Changes to an antibody Fv against a Cro/CI family transcriptional regulator

The target, a bacterial Cro/CI family transcriptional regulator: MSRAKRAEAKADPADVAIGARIRLFRKARGLSQQALAEVCGVTFQQIQKYERGANRVSGSMMGRIAKAVDRKIAELHGEIAGDPDDQSSLAKLLELAKSQDVQDTLLIMGELSPRDQKVVLAVARTLRDAS

The starting Fv, numbered sequentially along its heavy (H:) and light (L:) chains, with target residues left unprefixed: VH: DVQLQESGPSLVKPSQTLSLTCSVTGDSVTSDNWSWIRKFPGNRLEYMGFVAHLGKVFYNPSLKSRISITRDTSKNQYYLDLNSVTTEDTATYYCANGLLSYWGQGTLVTVSA VL: DIVLTQSPATLSVTPGNSVSLSCRASQSISDELHWYQQKSHESPRLLIKYATESISGIPSRFSGSGSGTDFTLSINSVETEDFGMYFCQQLFTFPYTFGGGTKLEIK

The two are predicted to dock like this:
Amino acid sequence: MSRAKRAEAKADPADVAIGARIRLFRKARGLSQQALAEVCGVTFQQIQKYERGANRVSGSMMGRIAKAVDRKIAELHGEIAGDPDDQSSLAKLLELAKSQDVQDTLLIMGELSPRDQKVVLAVARTLRDAS
Amino acid sequence: DVQLQESGPSLVKPSQTLSLTCSVTGDSVTSDNWSWIRKFPGNRLEYMGFVAHLGKVFYNPSLKSRISITRDTSKNQYYLDLNSVTTEDTATYYCANGLLSYWGQGTLVTVSA
Amino acid sequence: DIVLTQSPATLSVTPGNSVSLSCRASQSISDELHWYQQKSHESPRLLIKYATESISGIPSRFSGSGSGTDFTLSINSVETEDFGMYFCQQLFTFPYTFGGGTKLEIK
Repeated sequence: MSRAKRAEAKADPADVAIGARIRLFRKARGLSQQALAEVCGVTFQQIQKYERGANRVSGSMMGRIAKAVDRKIAELHGEIAGDPDDQSSLAKLLELAKSQDVQDTLLIMGELSPRDQKVVLAVARTLRDAS
Repeated sequence: DVQLQESGPSLVKPSQTLSLTCSVTGDSVTSDNWSWIRKFPGNRLEYMGFVAHLGKVFYNPSLKSRISITRDTSKNQYYLDLNSVTTEDTATYYCANGLLSYWGQGTLVTVSA
Repeated sequence: DIVLTQSPATLSVTPGNSVSLSCRASQSISDELHWYQQKSHESPRLLIKYATESISGIPSRFSGSGSGTDFTLSINSVETEDFGMYFCQQLFTFPYTFGGGTKLEIK
């Protein structure tokens, strides 16, 4: 088993999706991973692993994280909370993040150079417009 | 629509406590994280601390035991107390939400003898 | 504490031209960086969150790029209302810190 990618290579897609939602809800509140960890009573490294899907979030921890980011547990599992404004953009983004391919694209995109990010975006726009 | 407004004295003497109030409208003080930021002469910004929506507080270590952030849910307000001020605490003080997407107008506080 | 170094300190530009403002972090901060504009006698205004994410009500000529340690705010076709101070801020570790700012001025 390769040590370099073990956590990511073995991550359950459901855990990756939950982790992505934790990251998005945390960021929507302007919390660092460190601050979320302190509120939830876990280590900074544990929050990092949750957000990447490397560790499964227990039911009790799911409740603490949801409270810390002022969301319902169902929203961490993928149920869309109803509503609107600047938050509707976040809700729409979270629904899209349910797809594994979308999650992988976002993660890979974040590792690309700015030049390569623009190339990927251009391709995506071309495909969208050809529909 | 969320609105924030600072209030408090504009002049404080050295060694006294600087006390400011932020009044929040359009959202509950328990629904977000709430921050204090200051801007010194010369355009330098310092993040002072915040209170998380569940009540835990986070303070900039540079302010150590001098700073206190509290809130009053019945008045929908949160507060800054900065003890033992010196002239180096002269700044414009802002309240803001956790994402820093909503800011108060700022209040200039001068520390002078 | 994470130090954010903004360059240049002052940037003079003719309206209609495009500019890039730099923010460099003393360590990797992933995408945990915001950009703010502050005009004279106003409070800071959030322009870009998390390095690249747009904010409702901010003109599309503002965009952000970068991750890790090197971040850029781009303004395409600068308008006269764009001049003022620009700050970056990291949210990776507490205490959160701001850059020293770039002053954007006309001509």

Every structure and outcome here was predicted by computation, and none was measured.

1. H:Phe58, in CDR-H2, was changed to Trp. The phenyl ring had rested against Ala35, Glu38 and Val39 on a target helix. Computed binding went down sharply, and the variant could not be placed on the target with confidence. The larger indole probably did not fit the space beside that helix.

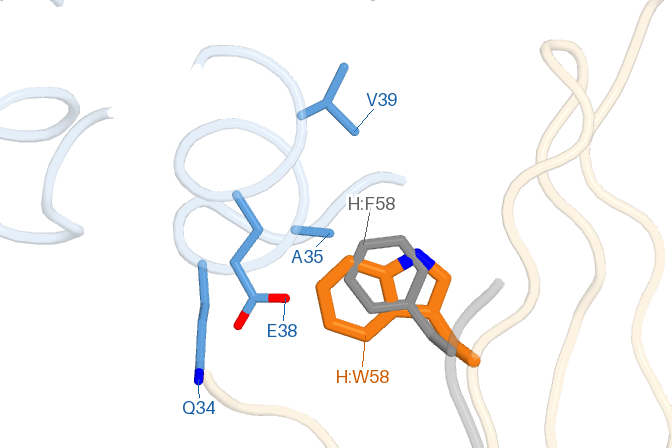
H:Phe58 to Trp near Ala35, Glu38 and Val39, with the old side chain gray, the new one orange and target residues blue. Dashes in these pictures mark polar contacts in a single prediction; only those that persist from model to model count as bonds in the text.

2. L:Glu32, in CDR-L1, formed salt bridges with Arg23 and Arg26 and was changed to Tyr. This was expected to reduce affinity greatly, and no reliable pose emerged. A bulky neutral ring was presumably a poor substitute for a carboxylate facing two arginines.

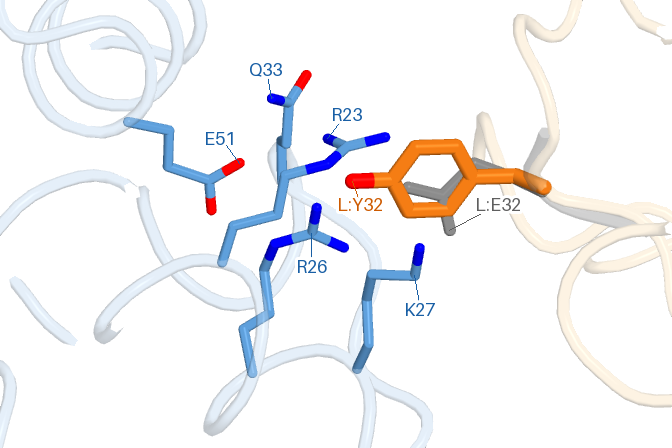
L:Glu32 to Tyr near Arg23, Arg26 and Lys27, with the variant laid onto the earlier pose.

3. H:Phe58 to Arg put a flexible cation in place of the ring on Ala35, Glu38 and Val39. Computed binding fell steeply, leaving the pose uncertain. Arg might have paired with Glu38, but taken with the Trp result, this suggested that the patch favored a nonpolar side chain of about Phe's size.

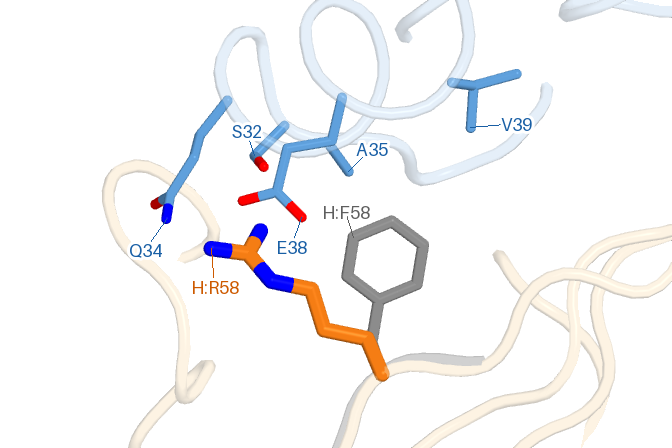
H:Phe58 to Arg near Ala35, Glu38 and Val39, with the variant superposed on the earlier pose.

4. L:Tyr50 to Phe was combined with L:Phe92 to Arg. The tyrosine, in CDR-L2, lay against Lys27 and hydrogen-bonded to its backbone, while the phenylalanine, in CDR-L3, touched Phe44. Computed binding went far down, with no trustworthy pose. Losing the hydroxyl or breaking up the aromatic pair could each have been responsible.

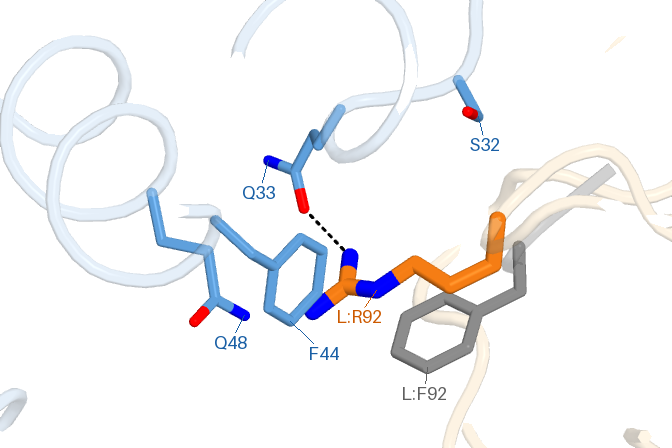
L:Phe92 to Arg near Ser32, Gln33, Phe44 and Gln48.

5. H:Asn33, in CDR-H1, hydrogen-bonded to the backbone of Arg29 and was changed to Pro. Computed binding stayed about level, and the starting design remained the running best. The proline packed against Arg29 and Leu31, and H:Asp32 gained a salt bridge to Arg29, while H:His53 lost its bond to the Ala68 backbone. Gains and losses seem to have canceled.

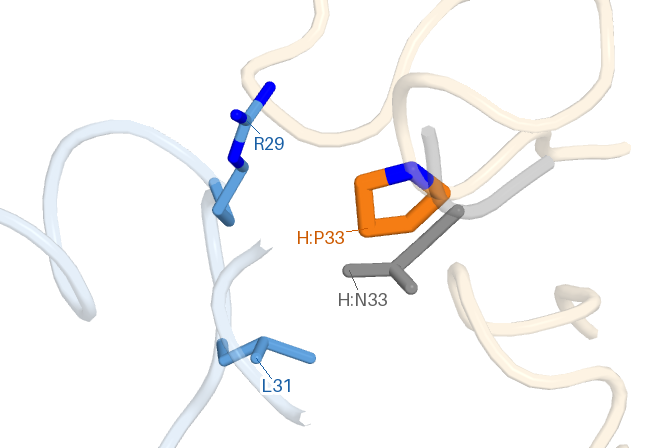
H:Asn33 to Pro beside Arg29 and Leu31.

6. H:His53 to Asn replaced a CDR-H2 residue that bonded to the backbones of Lys67 and Ala68 and packed against Ala68 and Asp70. Computed binding went up, and this variant became the running best. Asn kept only the bond to Lys67, but H:Leu54 now reached Ala68 and H:Asp32 paired with Arg29, although L:Glu53 lost its salt bridge to Lys27. The smaller amide may have let the loop settle more comfortably.

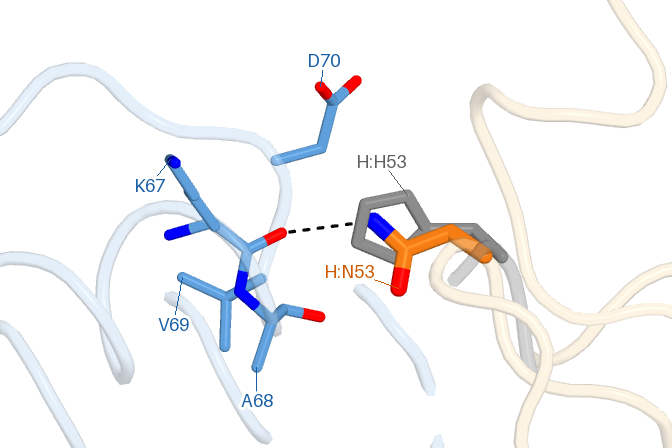
H:His53 to Asn beside Lys67, Ala68 and Asp70.

7. H:Asp32 to Asn came together with L:Phe94 to Asn. In the running best, the aspartate paired with Arg29 and the phenylalanine only grazed Gln34. The pair was expected to enhance affinity, and both changes were carried forward. H:Asn32 hardly reached Arg29, while L:Asn94 bonded to Gln34 through its backbone. H:Leu99 took over contact with Gly30 from L:Leu91, L:Glu53 regained Lys27, and L:Tyr96 shifted its bond from the backbone of Ser32 to the side chain. A small reseating of the Fv may explain the gain, which could not be assigned to either change.

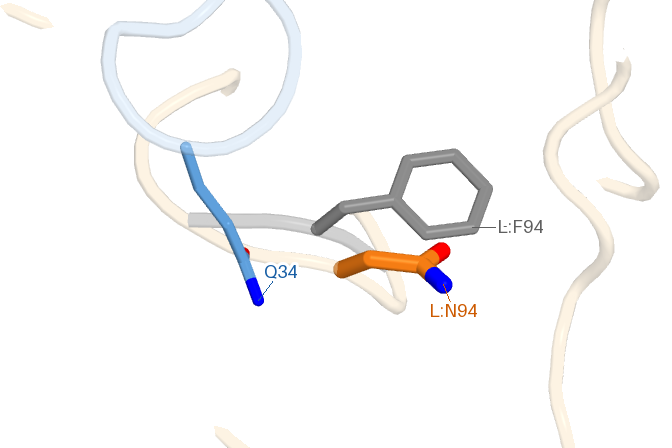
L:Phe94 to Asn beside Gln34.

8. H:Lys56 to Arg was paired with H:Phe58 to Trp. Both old residues lay against Glu38 and Val39, and the phenylalanine also touched Ala35. Computed binding dropped far below the running best, and no dependable pose was found. Trp58 had done the same alone, so little could be concluded about the arginine.

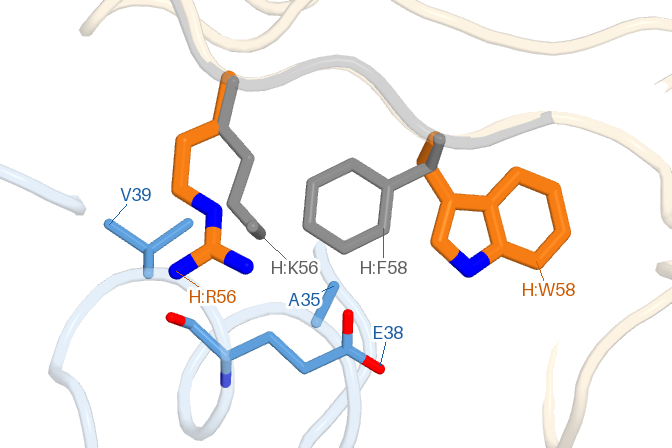
H:Lys56 to Arg and H:Phe58 to Trp near Ala35, Glu38 and Val39, with the variant laid onto the earlier pose.

9. H:Asn33 to Ala and H:Asn53 to Leu removed the amides that bonded to the backbones of Arg29 and Lys67, respectively. The variant was expected to reduce affinity severely, and its placement was uncertain. Since Pro had been tolerated at H:33, suspicion fell on leaving the Lys67 backbone without a polar partner, though Ala might also have lacked proline's compensating packing.

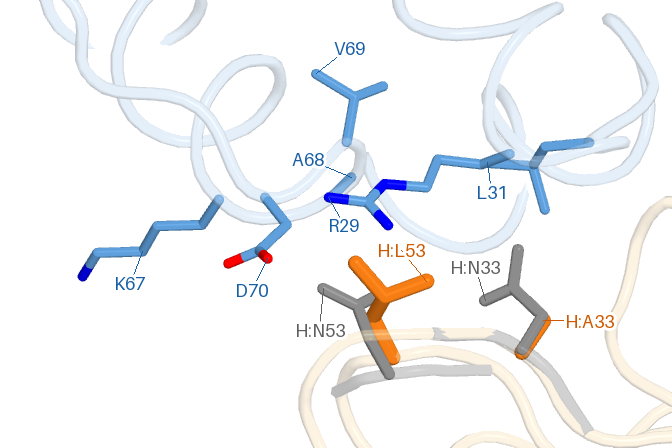
H:Asn33 to Ala and H:Asn53 to Leu near Arg29, Leu31, Lys67 and Ala68, with the variant overlaid on the earlier pose.

10. In CDR-H3, H:Gly98 and H:Leu99 were both changed to Tyr. The glycine had just brushed Arg29 and Gly30, and the leucine sat against Gly30. Computed binding went down heavily, without a credible pose. There was probably no room for two large rings so near the target's backbone, though one alone might have been the problem.

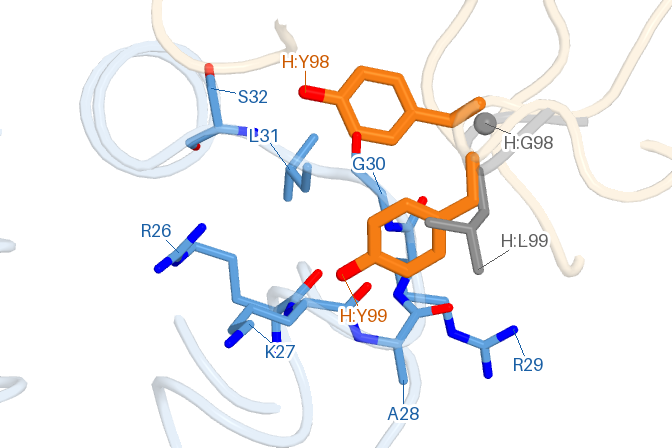
H:Gly98 to Tyr and H:Leu99 to Tyr near Arg29, Gly30 and Leu31, with the variant laid onto the earlier pose.

11. H:Asn53 was returned to His, and H:Leu54 was changed to Gly. The asparagine had bonded to the Lys67 backbone, and the leucine had covered Lys67 and Ala68. Computed binding went down. His recovered both backbone bonds and its contact with Asp70, but Gly made no lasting contact. Both the reversal of an earlier gain and the lost leucine packing may have contributed.

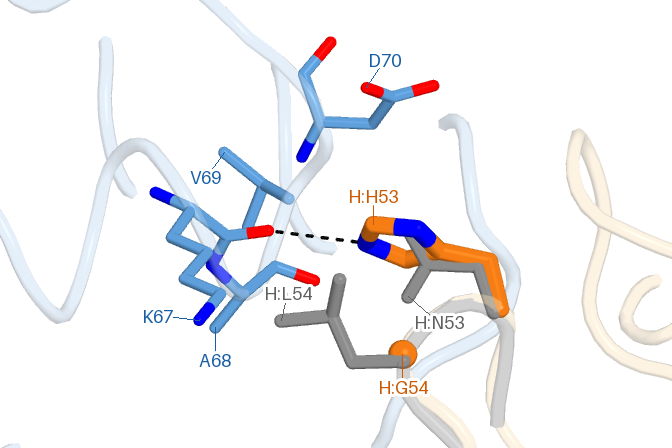
H:Asn53 to His and H:Leu54 to Gly near Lys67, Ala68 and Asp70, with the old binder laid onto the new pose.

12. H:Ala52, a CDR-H2 residue that scarcely reached Val39, was changed to His. This was expected to enhance affinity, and the variant became the running best. The imidazole packed among Leu31, Val39 and Ala68 and bonded to the Ala68 backbone, while H:Leu54 gave up its contact with Ala68. His apparently filled a mostly nonpolar hollow that Ala had left vacant, and supplied a polar partner for the backbone there.

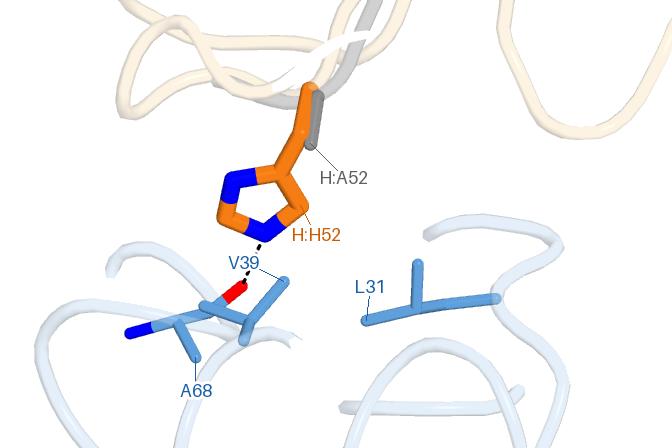
H:Ala52 to His among Leu31, Val39 and Ala68.

13. L:Tyr50 to Glu exchanged the ring that lay along Lys27, and bonded to its backbone, for an acid. Computed binding went down markedly. Glu still touched Lys27 and formed a salt bridge with it, but the backbone bond disappeared, as did the contacts of L:Glu53 with Lys27, L:Phe92 with Phe44 and H:Leu99 with Gly30. L:Leu91 regained Gly30, and L:Tyr96 the Ser32 backbone. The new ion pair seemed unable to hold the Fv as the tyrosine had.

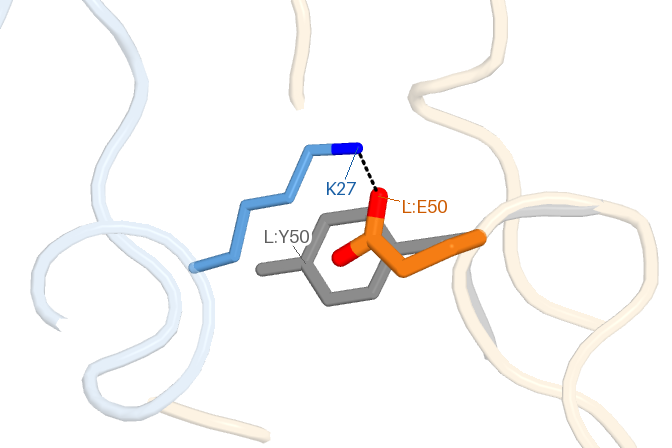
L:Tyr50 to Glu beside Lys27, with the old binder superposed on the new pose.

14. H:Leu54, now touching only Lys67, was changed to Tyr. A large fall in computed binding followed. The tyrosine also packed against Lys67 and no other contact changed, so the contacts did not explain the result.

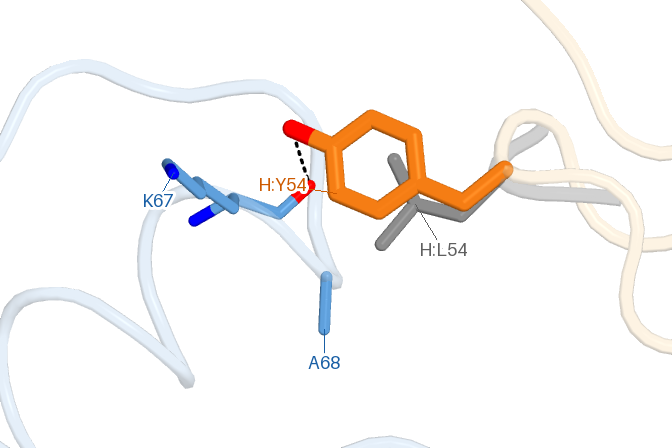
H:Leu54 to Tyr near Lys67 and Ala68, with the old binder laid onto the new pose.

15. L:Tyr50 to Leu put an aliphatic side chain where the phenol had packed on Lys27 and bonded to its backbone. The change was expected to reduce affinity substantially. Leu kept the packing but not the bond, and although L:Glu32 now touched Lys27, L:Glu53, L:Phe92 and H:Leu99 lost the same contacts as with Glu. This repeated pattern suggested that the tyrosine's ring and hydroxyl helped position both chains.

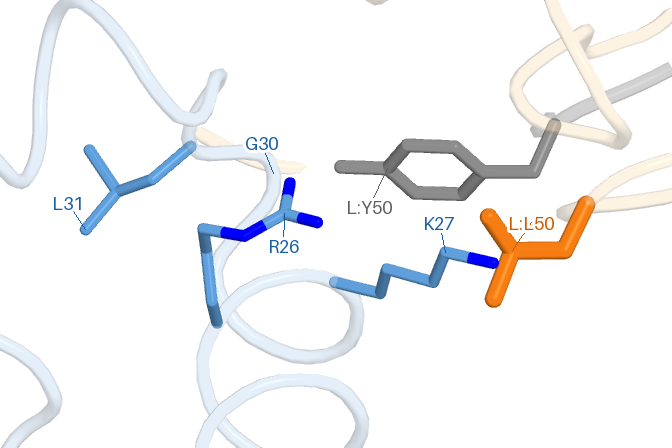
L:Tyr50 to Leu near Arg26, Lys27, Gly30 and Leu31.

16. H:His52 to Trp enlarged the ring that sat among Leu31, Val39 and Ala68 and bonded to the Ala68 backbone. Computed binding went down sharply. Trp kept all those contacts, but H:Asn53 lost its bond to Lys67 and H:Lys56 lost touch with Glu38. The indole probably overfilled the hollow and displaced its neighbors in the loop.

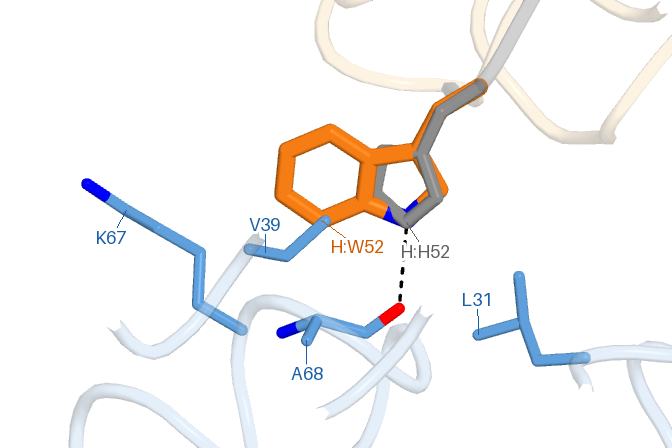
H:His52 to Trp near Leu31, Val39, Lys67 and Ala68, with the old binder overlaid on the new pose.

The best design overall was variant 12, carrying H:Asp32 to Asn, H:Ala52 to His, H:His53 to Asn and L:Phe94 to Asn. Its computed binding was far above that of the start, and its interface was modelled with confidence.

Its sequences: VH: DVQLQESGPSLVKPSQTLSLTCSVTGDSVTSNNWSWIRKFPGNRLEYMGFVHNLGKVFYNPSLKSRISITRDTSKNQYYLDLNSVTTEDTATYYCANGLLSYWGQGTLVTVSA VL: DIVLTQSPATLSVTPGNSVSLSCRASQSISDELHWYQQKSHESPRLLIKYATESISGIPSRFSGSGSGTDFTLSINSVETEDFGMYFCQQLFTNPYTFGGGTKLEIK

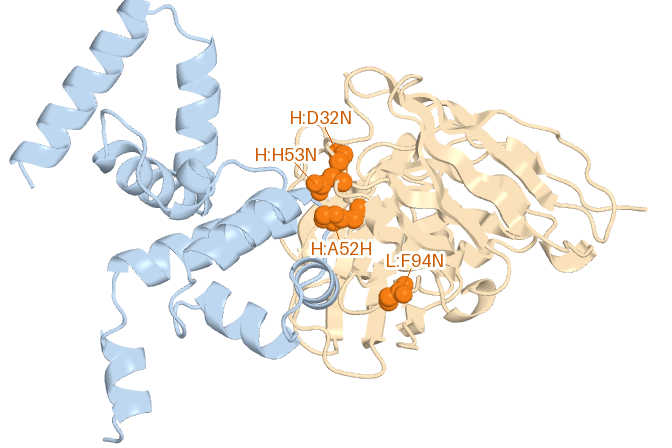
The whole final complex, with the target pale blue, the binder pale orange and side chains that differ from the start as orange spheres.

The predictions favored a closely fitted CDR-H2. This meant His at H:52 among Leu31, Val39 and Ala68, a small polar Asn at H:53 for the Lys67 backbone, Leu at H:54 against Lys67, and Phe at H:58 on Ala35, Glu38 and Val39. On the light chain they favored Tyr at L:50 for Lys27 and an acid at L:32 for Arg26. L:Asp31 and L:Glu53 also met the basic patch around Arg23 and Lys27, but were never varied. Asn at H:32 and L:94 was supported only as a pair, and H:33 accepted Asn or Pro.

The main thing to avoid was excess bulk: Trp at H:52 or H:58, Tyr at H:54 or L:32, and paired tyrosines in CDR-H3 all lowered computed binding greatly. So did trading a well-placed ring for a charge at H:58 or L:50, even with an opposite charge nearby. Added size paid off where Ala had left room, and then with a ring no larger than histidine's.